Substitutions in an antibody Fv against RidA

The surface this antibody covers on the bacterial enamine deaminase RidA is made of two helical stretches and nearby loops. It is rich in aspartates and arginines, with a small hydrophobic patch around a tyrosine and a valine.

Target sequence: MYRVAGNNQVLYTPVVAVQTGDHVHIYVSGRTSRLLDGSLAGEGDMRAQLRLTCENVGKALAGVGATFADVVRTNTYATDLDAYYRCVDERAKFFTDPLPTSTVVGVTRLAMPGMLVEIEVEAIIEPERLRVEG

Starting Fv: VH: QVQLQQSGAELVKPGASVKLSCKASGYNFKYSMMQWVKQRPGQGLEWIGEILPVIGLINYNQKFKGKATLTVDTSSSTAYMQLSSLTSEDSAVYYCANEVGDSDYWGQGTTLTVSS VL: DVVMTQTPLSLPVSLGDQASISCRSSQSVLDNNASNTLHWYLQKPGQSPKLLIYKISNRASGVPDRFSGSGSGTDFTLKISRVEAEDLGVYFCSQLYRTTTTFGGGTKLEIK

Predicted structure:
Amino acid sequence: MYRVAGNNQVLYTPVVAVQTGDHVHIYVSGRTSRLLDGSLAGEGDMRAQLRLTCENVGKALAGVGATFADVVRTNTYATDLDAYYRCVDERAKFFTDPLPTSTVVGVTRLAMPGMLVEIEVEAIIEPERLRVEG
Amino acid sequence: QVQLQQSGAELVKPGASVKLSCKASGYNFKYSMMQWVKQRPGQGLEWIGEILPVIGLINYNQKFKGKATLTVDTSSSTAYMQLSSLTSEDSAVYYCANEVGDSDYWGQGTTLTVSS
Amino acid sequence: DVVMTQTPLSLPVSLGDQASISCRSSQSVLDNNASNTLHWYLQKPGQSPKLLIYKISNRASGVPDRFSGSGSGTDFTLKISRVEAEDLGVYFCSQLYRTTTTFGGGTKLEIK
């Protein structure tokens, strides 16, 4: 089992990779439009947050050797589902064929004030593709 | 380049129906919400409704439920709005519009005249 | 149901004047769980509306910096620092609340 390195004070692991037989199952914690410094980008802007969220999913996948093409499952949480559906062209730029399975739900709020959308994903890759920190 | 090309002007009689079209190009049609807006002469803009082709989501302004019917043909990248039981109050310019990325695009408008 | 109230309905100006247009929403946009959807459009005679300012204060591509938007809660303002002939036309604000987009009644910017 491989875990992406995190700070000792975080409540969760950003990415976990689990090898089962000839496959590696990758679990990516929910991503949002948070920047590296922890601040939220795109406040009040569902389109910007969805774009940045998808970019952050891509970064997490790339960090362990996966791409969007390896994603088999997405769960999407939006505080304003009506606004989300006006922006799904942003999601479509990242999650292309073959499409993953998907759940999209509206929620009252996310972990920080101003968060509008969060996406968690699962991916499957061959073990030889897995990247681990030295 | 995003373009929305609307069908030509219509002259129709009261009580009839009409189907207006909006042909889209330059973006992925099925993932963008297409909106319809009414503007009577010398008056403001009035939102009619919207349709998201990929999942068939349709939202109507309550005022236009039963008056307007929104559909799409994804194979031709064309959105349609049917207006039924036409009256003189339906005489207006009708626009299709969408948001693609950070940009907003409008068709040129279709003039509908309902006259006996 | 959101009502967008624009004032004034007509704004006569001389070229070079500053212009200010107000839009008031019956529904606040200060909810941190909602996307900001307050936009401004310009419709010139014989043309379709064109996006001018999006999300209160962001200028659309190609919009000169003499246009600025501001506001919060229910009160929003579009300002033009120095009116030029190309700025004449009808200005509309709009807001999305839930599934419905609502437009203000419009403000006609015209020469005295």
């Amino acid at each position: 089992m491989y875990r992406v390195a995190g700070n000792n004070q975080v409540l969760y692991t950003p990415v976990v990779a689990v090898q089962t037989g000839d496959h590696v199952h990758i679990y990516v914690s929910g991503r949002t439009s948070r920047l590296l410094d922890g601040s939220l980008a795109g406040e009040g802007d569902m389109r910007a947050q969805l774009r940045l969220t998808c970019e952050n999913v891509g970064k997490a996948l790339a960090g362990v050797g996966a791409t969007f093409a390896d994603v088999v499952r997405t769960n999407t949480y939006a505080t304003d589902l009506d606004a989300y559906y006006r922006c799904v062209d942003e999601r479509a730029k990242f999650f292309t064929d073959p499409l993953p399975t998907s759940t999209v739900v509206g929620v009252t709020r996310l972990a920080m004030p101003g968060m509008l959308v969060e996406i968690e994903v699962e991916a499957i890759i061959e073990p030889e593709r897995l990247r681990v920190e030295g | 380049q995003v373009q929305l090309q609307q069908s030509g002007a219509e002259l129709v009689k009261p009580g009839a129906s009409v189907k207006l079209s909006c042909k889209a190009s330059g973006y992925n049609f099925k993932y963008s919400m297409m909106q319809w807006v009414k503007q009577r002469p010398g008056q403001g803009l009035e939102w009619i409704g919207e349709i998201l082709p990929v999942i068939g989501l349709i939202n109507y302004n309550q005022k236009f439920k039963g008056k307007a019917t929104l559909t799409v043909d994804t194979s031709s990248s064309t959105a349609y709005m049917q207006l039924s039981s036409l009256t003189s109050e339906d005489s207006a310019v009708y626009y299709c519009a969408n948001e693609v990325g950070d940009s907003d695009y409008w068709g040129q408008g279709t003039t509908l005249t309902v006259s006996s | 149901d959101v009502v967008m109230t624009q004032t004034p309905l007509s704004l006569p100006v001389s070229l070079g004047d500053q212009a200010s247009i107000s839009c008031r929403s019956s529904q606040s946009v200060l909810d941190n769980n909602a996307s900001n959807t307050l936009h401004w459009y310009l419709q010139k005679p014989g043309q379709s509306p064109k996006l001018l300012i999006y999300k209160i204060s962001n200028r659309a591509s190609g919009v000169p910096d003499r246009f600025s938007g501001s506001g919060s809660g229910t009160d929003f303002t579009l300002k033009i620092s120095r009116v030029e002939a190309e700025d004449l036309g009808v200005y509309f604000c709009s807001q999305l609340y839930r599934t419905t987009t609502t437009f203000g009644g419009g403000t006609k910017l015209e020469i005295k």

Every structure and every change in binding described here is computed, not measured. Numbering runs sequentially along each chain. Binder residues are marked VH or VL, and unmarked residues belong to RidA. Each mutant is made from the template, the best design so far.

Q: Does VH V100L + VL A34S cost us anything in binding?

A: No, predicted binding holds, and the template stays. VL Ser34 adds a hydrogen bond to Asp80, which alanine only grazes. VH Leu100 loses valine's faint contact with Asp89, and the VH Gly101 backbone loses its hydrogen bonds to Arg47 and Asp89. Gains and losses may cancel.

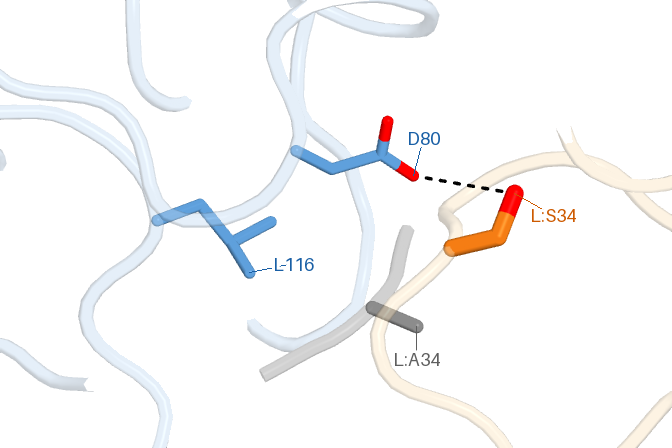
VL A34S with Asp80 and Leu116, showing the old side chain in gray, the new in orange and target residues in blue. These views use one predicted model apiece and draw its polar contacts as dashes; the text goes by what most predictions agree on, which may be fewer bonds.

Q: If VL K55R were built, would it beat the template?

A: Probably not; they are predicted to be even, so lysine stays. Either positive side chain lies against Asp45 and forms a salt bridge with it.

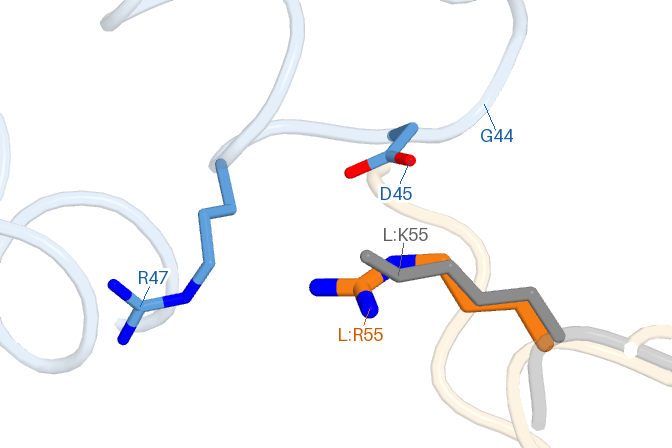
VL K55R with Gly44, Asp45 and Arg47.

Q: Does VL R98H leave binding unchanged?

A: Yes, computed binding is about the same, and the template stands. Arginine and histidine alike only brush Asp82, so there seems little to lose.

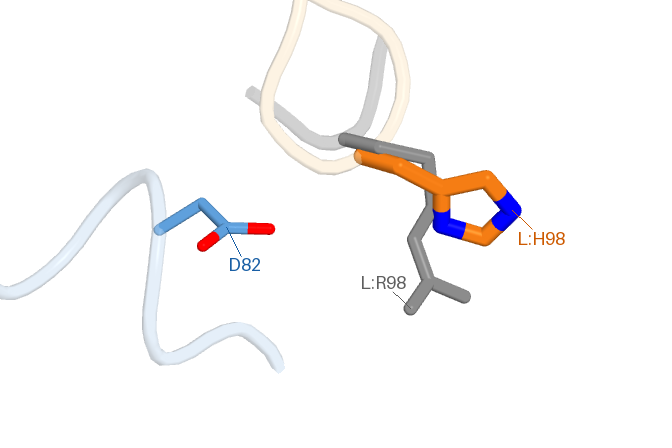
VL R98H beside Asp82.

Q: How does VH Y31L + VH M33L + VH V100I + VL T101Q rate as a modification?

A: Very harmful, by prediction. In the template, VH Tyr31 rests on Asp89 and Ala92, VH Met33 covers Tyr85 and Arg86, and VL Thr101 hydrogen-bonds to Arg86. The mutant cannot be placed reliably on RidA, so its contacts are unknown and no single substitution takes the blame.

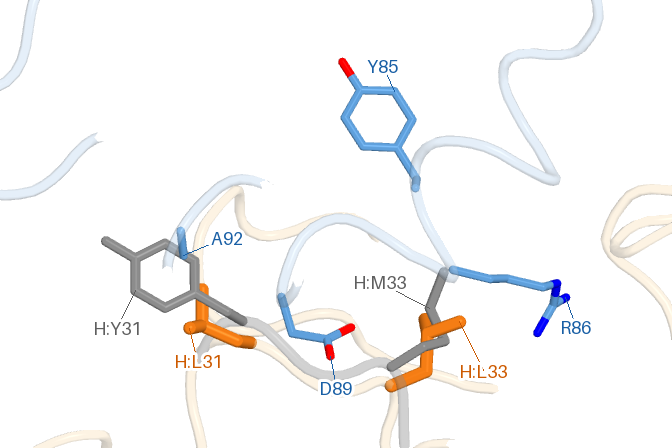
VH Y31L + VH M33L with Tyr85, Arg86, Asp89 and Ala92.

Q: Does VH L57P + VH E99D give better affinity than the template has?

A: No, predicted affinity is far poorer, with no dependable bound structure. VH Leu57 normally touches Tyr85, and VH Glu99 forms a salt bridge with Arg47. The shorter aspartate may not reach, and proline may distort its loop.

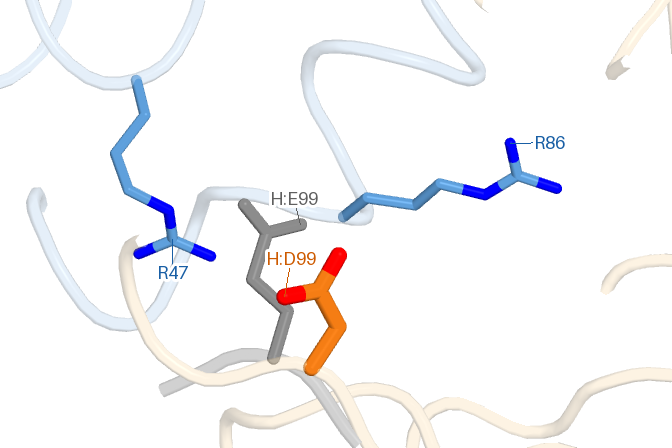
VH E99D with Arg47 and Arg86.

Q: Is there a binding cost to VH L52G + VH L57M?

A: Yes, a large predicted loss, and the mutant's placement is uncertain. Both leucines lie against Tyr85, with VH Leu52 also reaching Val88. Glycine would strip away part of this hydrophobic cover, though methionine may contribute to the loss.

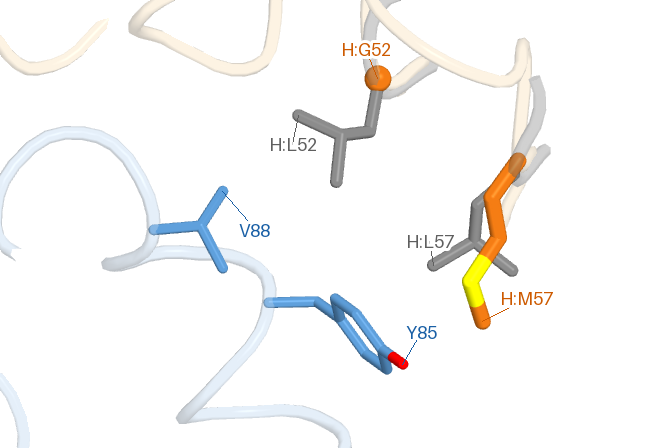
VH L52G + VH L57M laid onto the template's pose, with Tyr85 and Val88.

Q: Would VH L52M + VH E99S, once built, outdo the template?

A: Probably not; it is expected to fall far short, and no convincing complex emerges. Serine cannot keep the salt bridge to Arg47, and methionine may fit Tyr85 and Val88 differently from leucine. Both mutants lacking VH Glu99 fare badly, suggesting its charge and length matter, but neither isolates it.

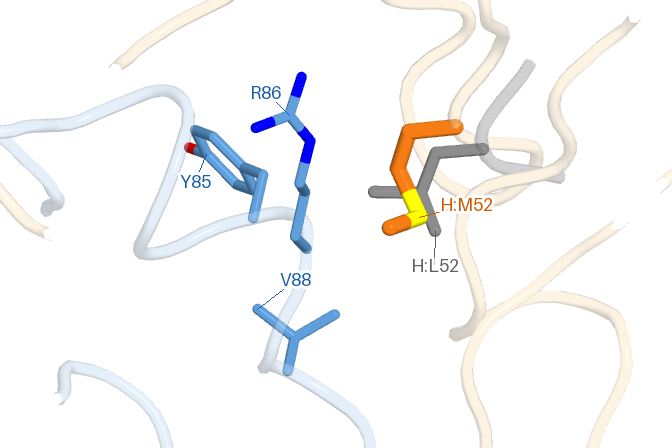
VH L52M with Tyr85, Arg86 and Val88.

Q: Is binding unchanged by VL T99H?

A: Yes, essentially, in the prediction, and threonine stays. Threonine sits against Asp82 while histidine only skims it, so close packing here appears dispensable.

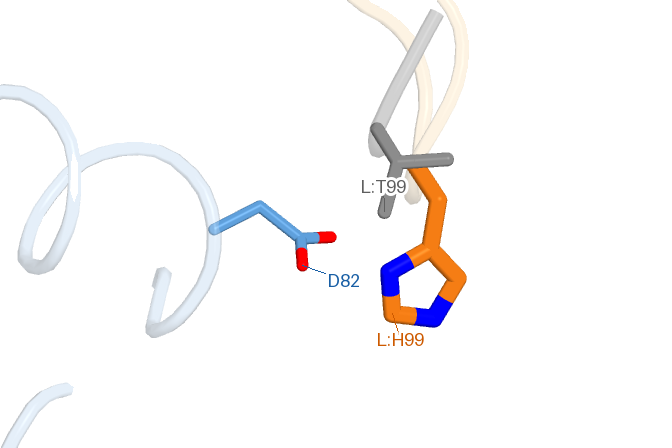
VL T99H beside Asp82.

Q: How should we rate VH V100I + VL A60Q?

A: Neutral, most likely, for predicted binding, so neither is kept. VH Ile100 grazes Asp89 as valine does, and also Arg47, while VL position 60 has no lasting contact either way. This hints that the earlier four-substitution mutant suffers from changes other than VH V100I.

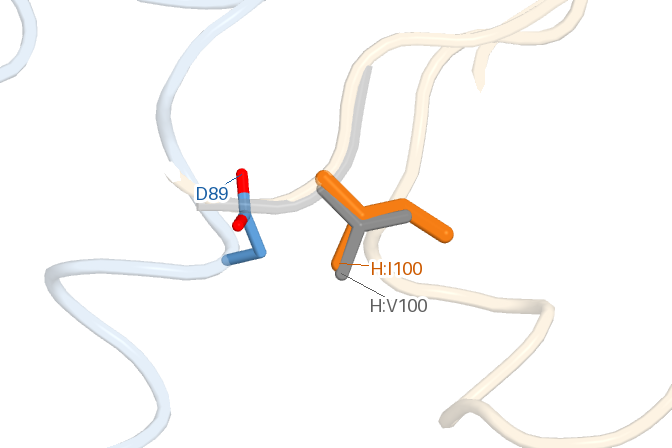
VH V100I beside Asp89.

Q: Does VH D102Y give better affinity than the template has?

A: Yes, predicted affinity is better, and this mutant becomes the template. Aspartate's salt bridge to Arg51 gives way to a tyrosine that lies against Asp45 and Arg47 and hydrogen-bonds to Asp45. A broad ring with a polar tip plausibly suits this charged surface. The gain comes even though VL Lys55 trades its Asp45 salt bridge for a hydrogen bond to the Gly44 backbone, and VH Gly101 lets go of Asp89.

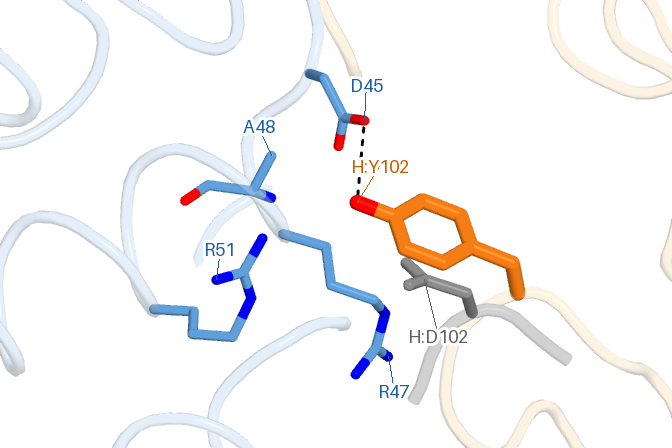
VH D102Y with Asp45, Arg47, Ala48 and Arg51.

Q: Do we give up any binding with VL K55N?

A: No, modelled binding holds, and the template keeps lysine. Asparagine loses the bond to the Gly44 backbone and only brushes Gly44 and Asp45. Backbone hydrogen bonds from VL Asn36 to Gly44 and from VH Gly101 to Asp89 may compensate.

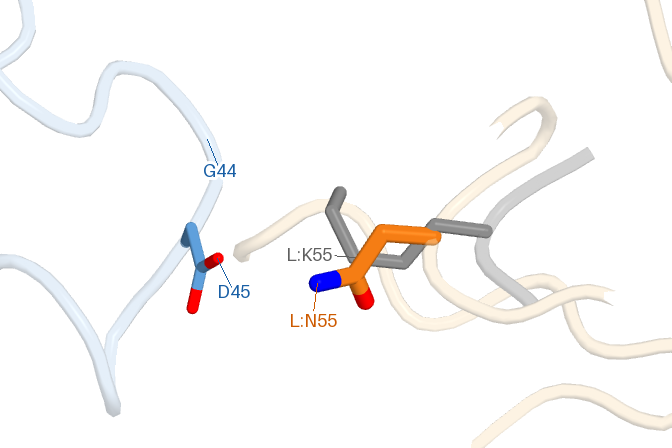
VL K55N with Gly44 and Asp45.

Q: Assuming VH I55T + VH Y102L were built, would it beat the template?

A: Probably not; it is predicted to be far weaker, with no trustworthy placement. Leucine lacks the hydroxyl that tyrosine can offer Asp45, and threonine gives Tyr85 less hydrophobic surface than isoleucine does. Either or both could be responsible.

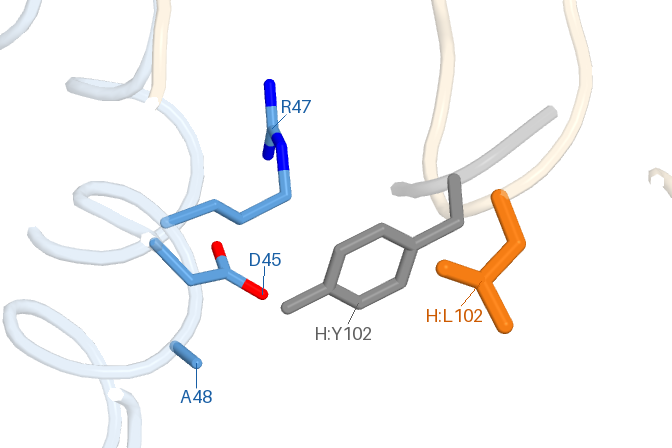
VH Y102L with Asp45, Arg47 and Ala48.

Q: Does VL A34P + VL K55R leave binding unchanged?

A: No, predicted binding goes up, and both substitutions enter the template. Where alanine makes only glancing contacts, VL Pro34 nestles against Asp80, Ala83 and Leu116, and may also stiffen its loop. VL Arg55 restores the Asp45 salt bridge. Arginine alone is neutral in the starting design, but there lysine already makes that bridge, so the credit cannot be assigned.

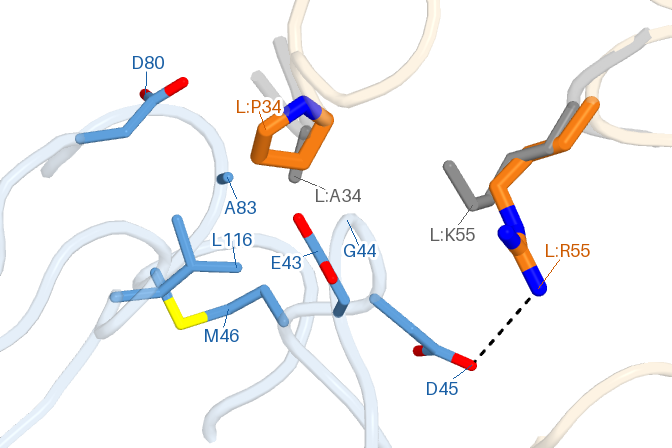
VL A34P + VL K55R with Asp45, Asp80, Ala83 and Leu116.

Q: How does VH Y31M + VH L52I + VL D31S + VL R98G rate?

A: Beneficial, by prediction, and all four are carried forward. VH Met31 keeps tyrosine's contacts with Val88 and Ala92 and its backbone bond to Asp89, though not its packing there. VH Ile52 holds Tyr85 but leaves Val88. VL Ser31 newly grazes Glu43 and Gly44, and VL Gly98 retains the template's backbone bond to Arg86.

Elsewhere, hydrogen bonds form from VH Asn59 to Asp82, VH Gly101 to Asp89 and VL Arg55 to the Glu43 backbone, while VL Pro34 slips off Asp80. The new bonds may help, as may removing a negative charge near Glu43, but no substitution is tested alone.

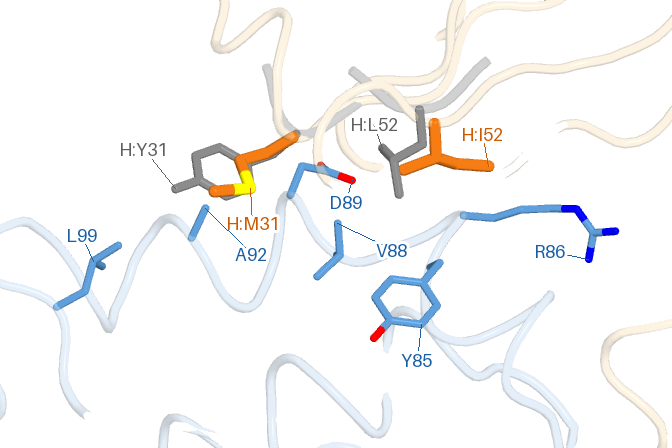
VH Y31M + VH L52I with Tyr85, Val88, Asp89 and Ala92.

Q: Does VH G101W + VL S31Y + VL P34I + VL R55S improve on the template's affinity?

A: No, computed affinity is far poorer. VH Trp101 leans on Lys93 and lacks glycine's backbone bonds to Arg47 and Asp89. VL Ser55 loses arginine's hold on Glu43, Gly44 and Asp45. VL Ile34 exchanges Ala83 for Asp80, which VL Tyr31 merely brushes. New hydrogen bonds from neighboring VL residues apparently cannot repay these losses.

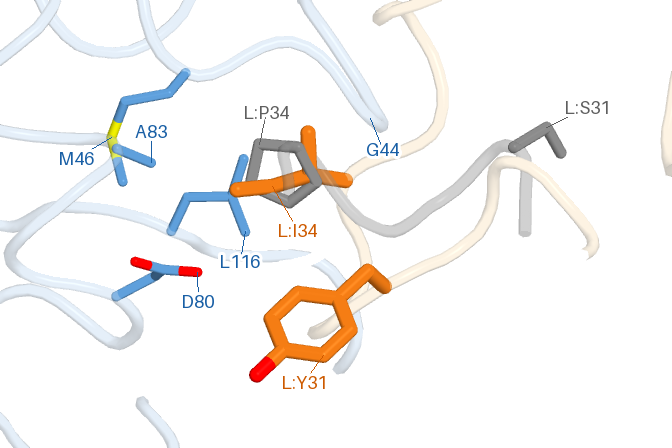
VL S31Y + VL P34I with Gly44, Asp80, Ala83 and Leu116.

The best design overall carries VH Y31M + L52I + D102Y and VL D31S + A34P + K55R + R98G. It is predicted to bind far better than the starting Fv, with moderate confidence in the modelled interface.

Final Fv: VH: QVQLQQSGAELVKPGASVKLSCKASGYNFKMSMMQWVKQRPGQGLEWIGEIIPVIGLINYNQKFKGKATLTVDTSSSTAYMQLSSLTSEDSAVYYCANEVGYSDYWGQGTTLTVSS VL: DVVMTQTPLSLPVSLGDQASISCRSSQSVLSNNPSNTLHWYLQKPGQSPKLLIYRISNRASGVPDRFSGSGSGTDFTLKISRVEAEDLGVYFCSQLYGTTTTFGGGTKLEIK

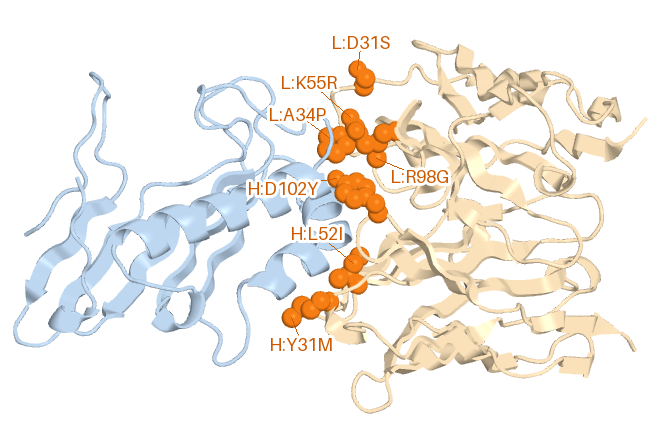
The final complex, with RidA pale blue, the Fv pale orange and side chains that differ from the start as orange spheres.

What does RidA want from a binder? Around Asp45 and Arg47, the predictions favor tyrosine at VH 102, the only gain traced to one substitution, alongside a long acidic side chain at VH 99. Arginine suits VL 55, although an earlier template tolerates asparagine. They also favor hydrophobic side chains at VH 31, 52 and 55 over Tyr85, Val88 and Ala92, and a compact proline at VL 34 against Ala83 and Leu116. VH Glu50 pairs with Arg86, but is never varied.

The lightly engaged VH 100 and VL 99 tolerate the replacements tried, without predicted gain. Judging from combined substitutions, the changes to avoid are shortening VH Glu99, thinning the hydrophobic cover on Tyr85, removing the ring at VH 102 and putting bulk at VH Gly101.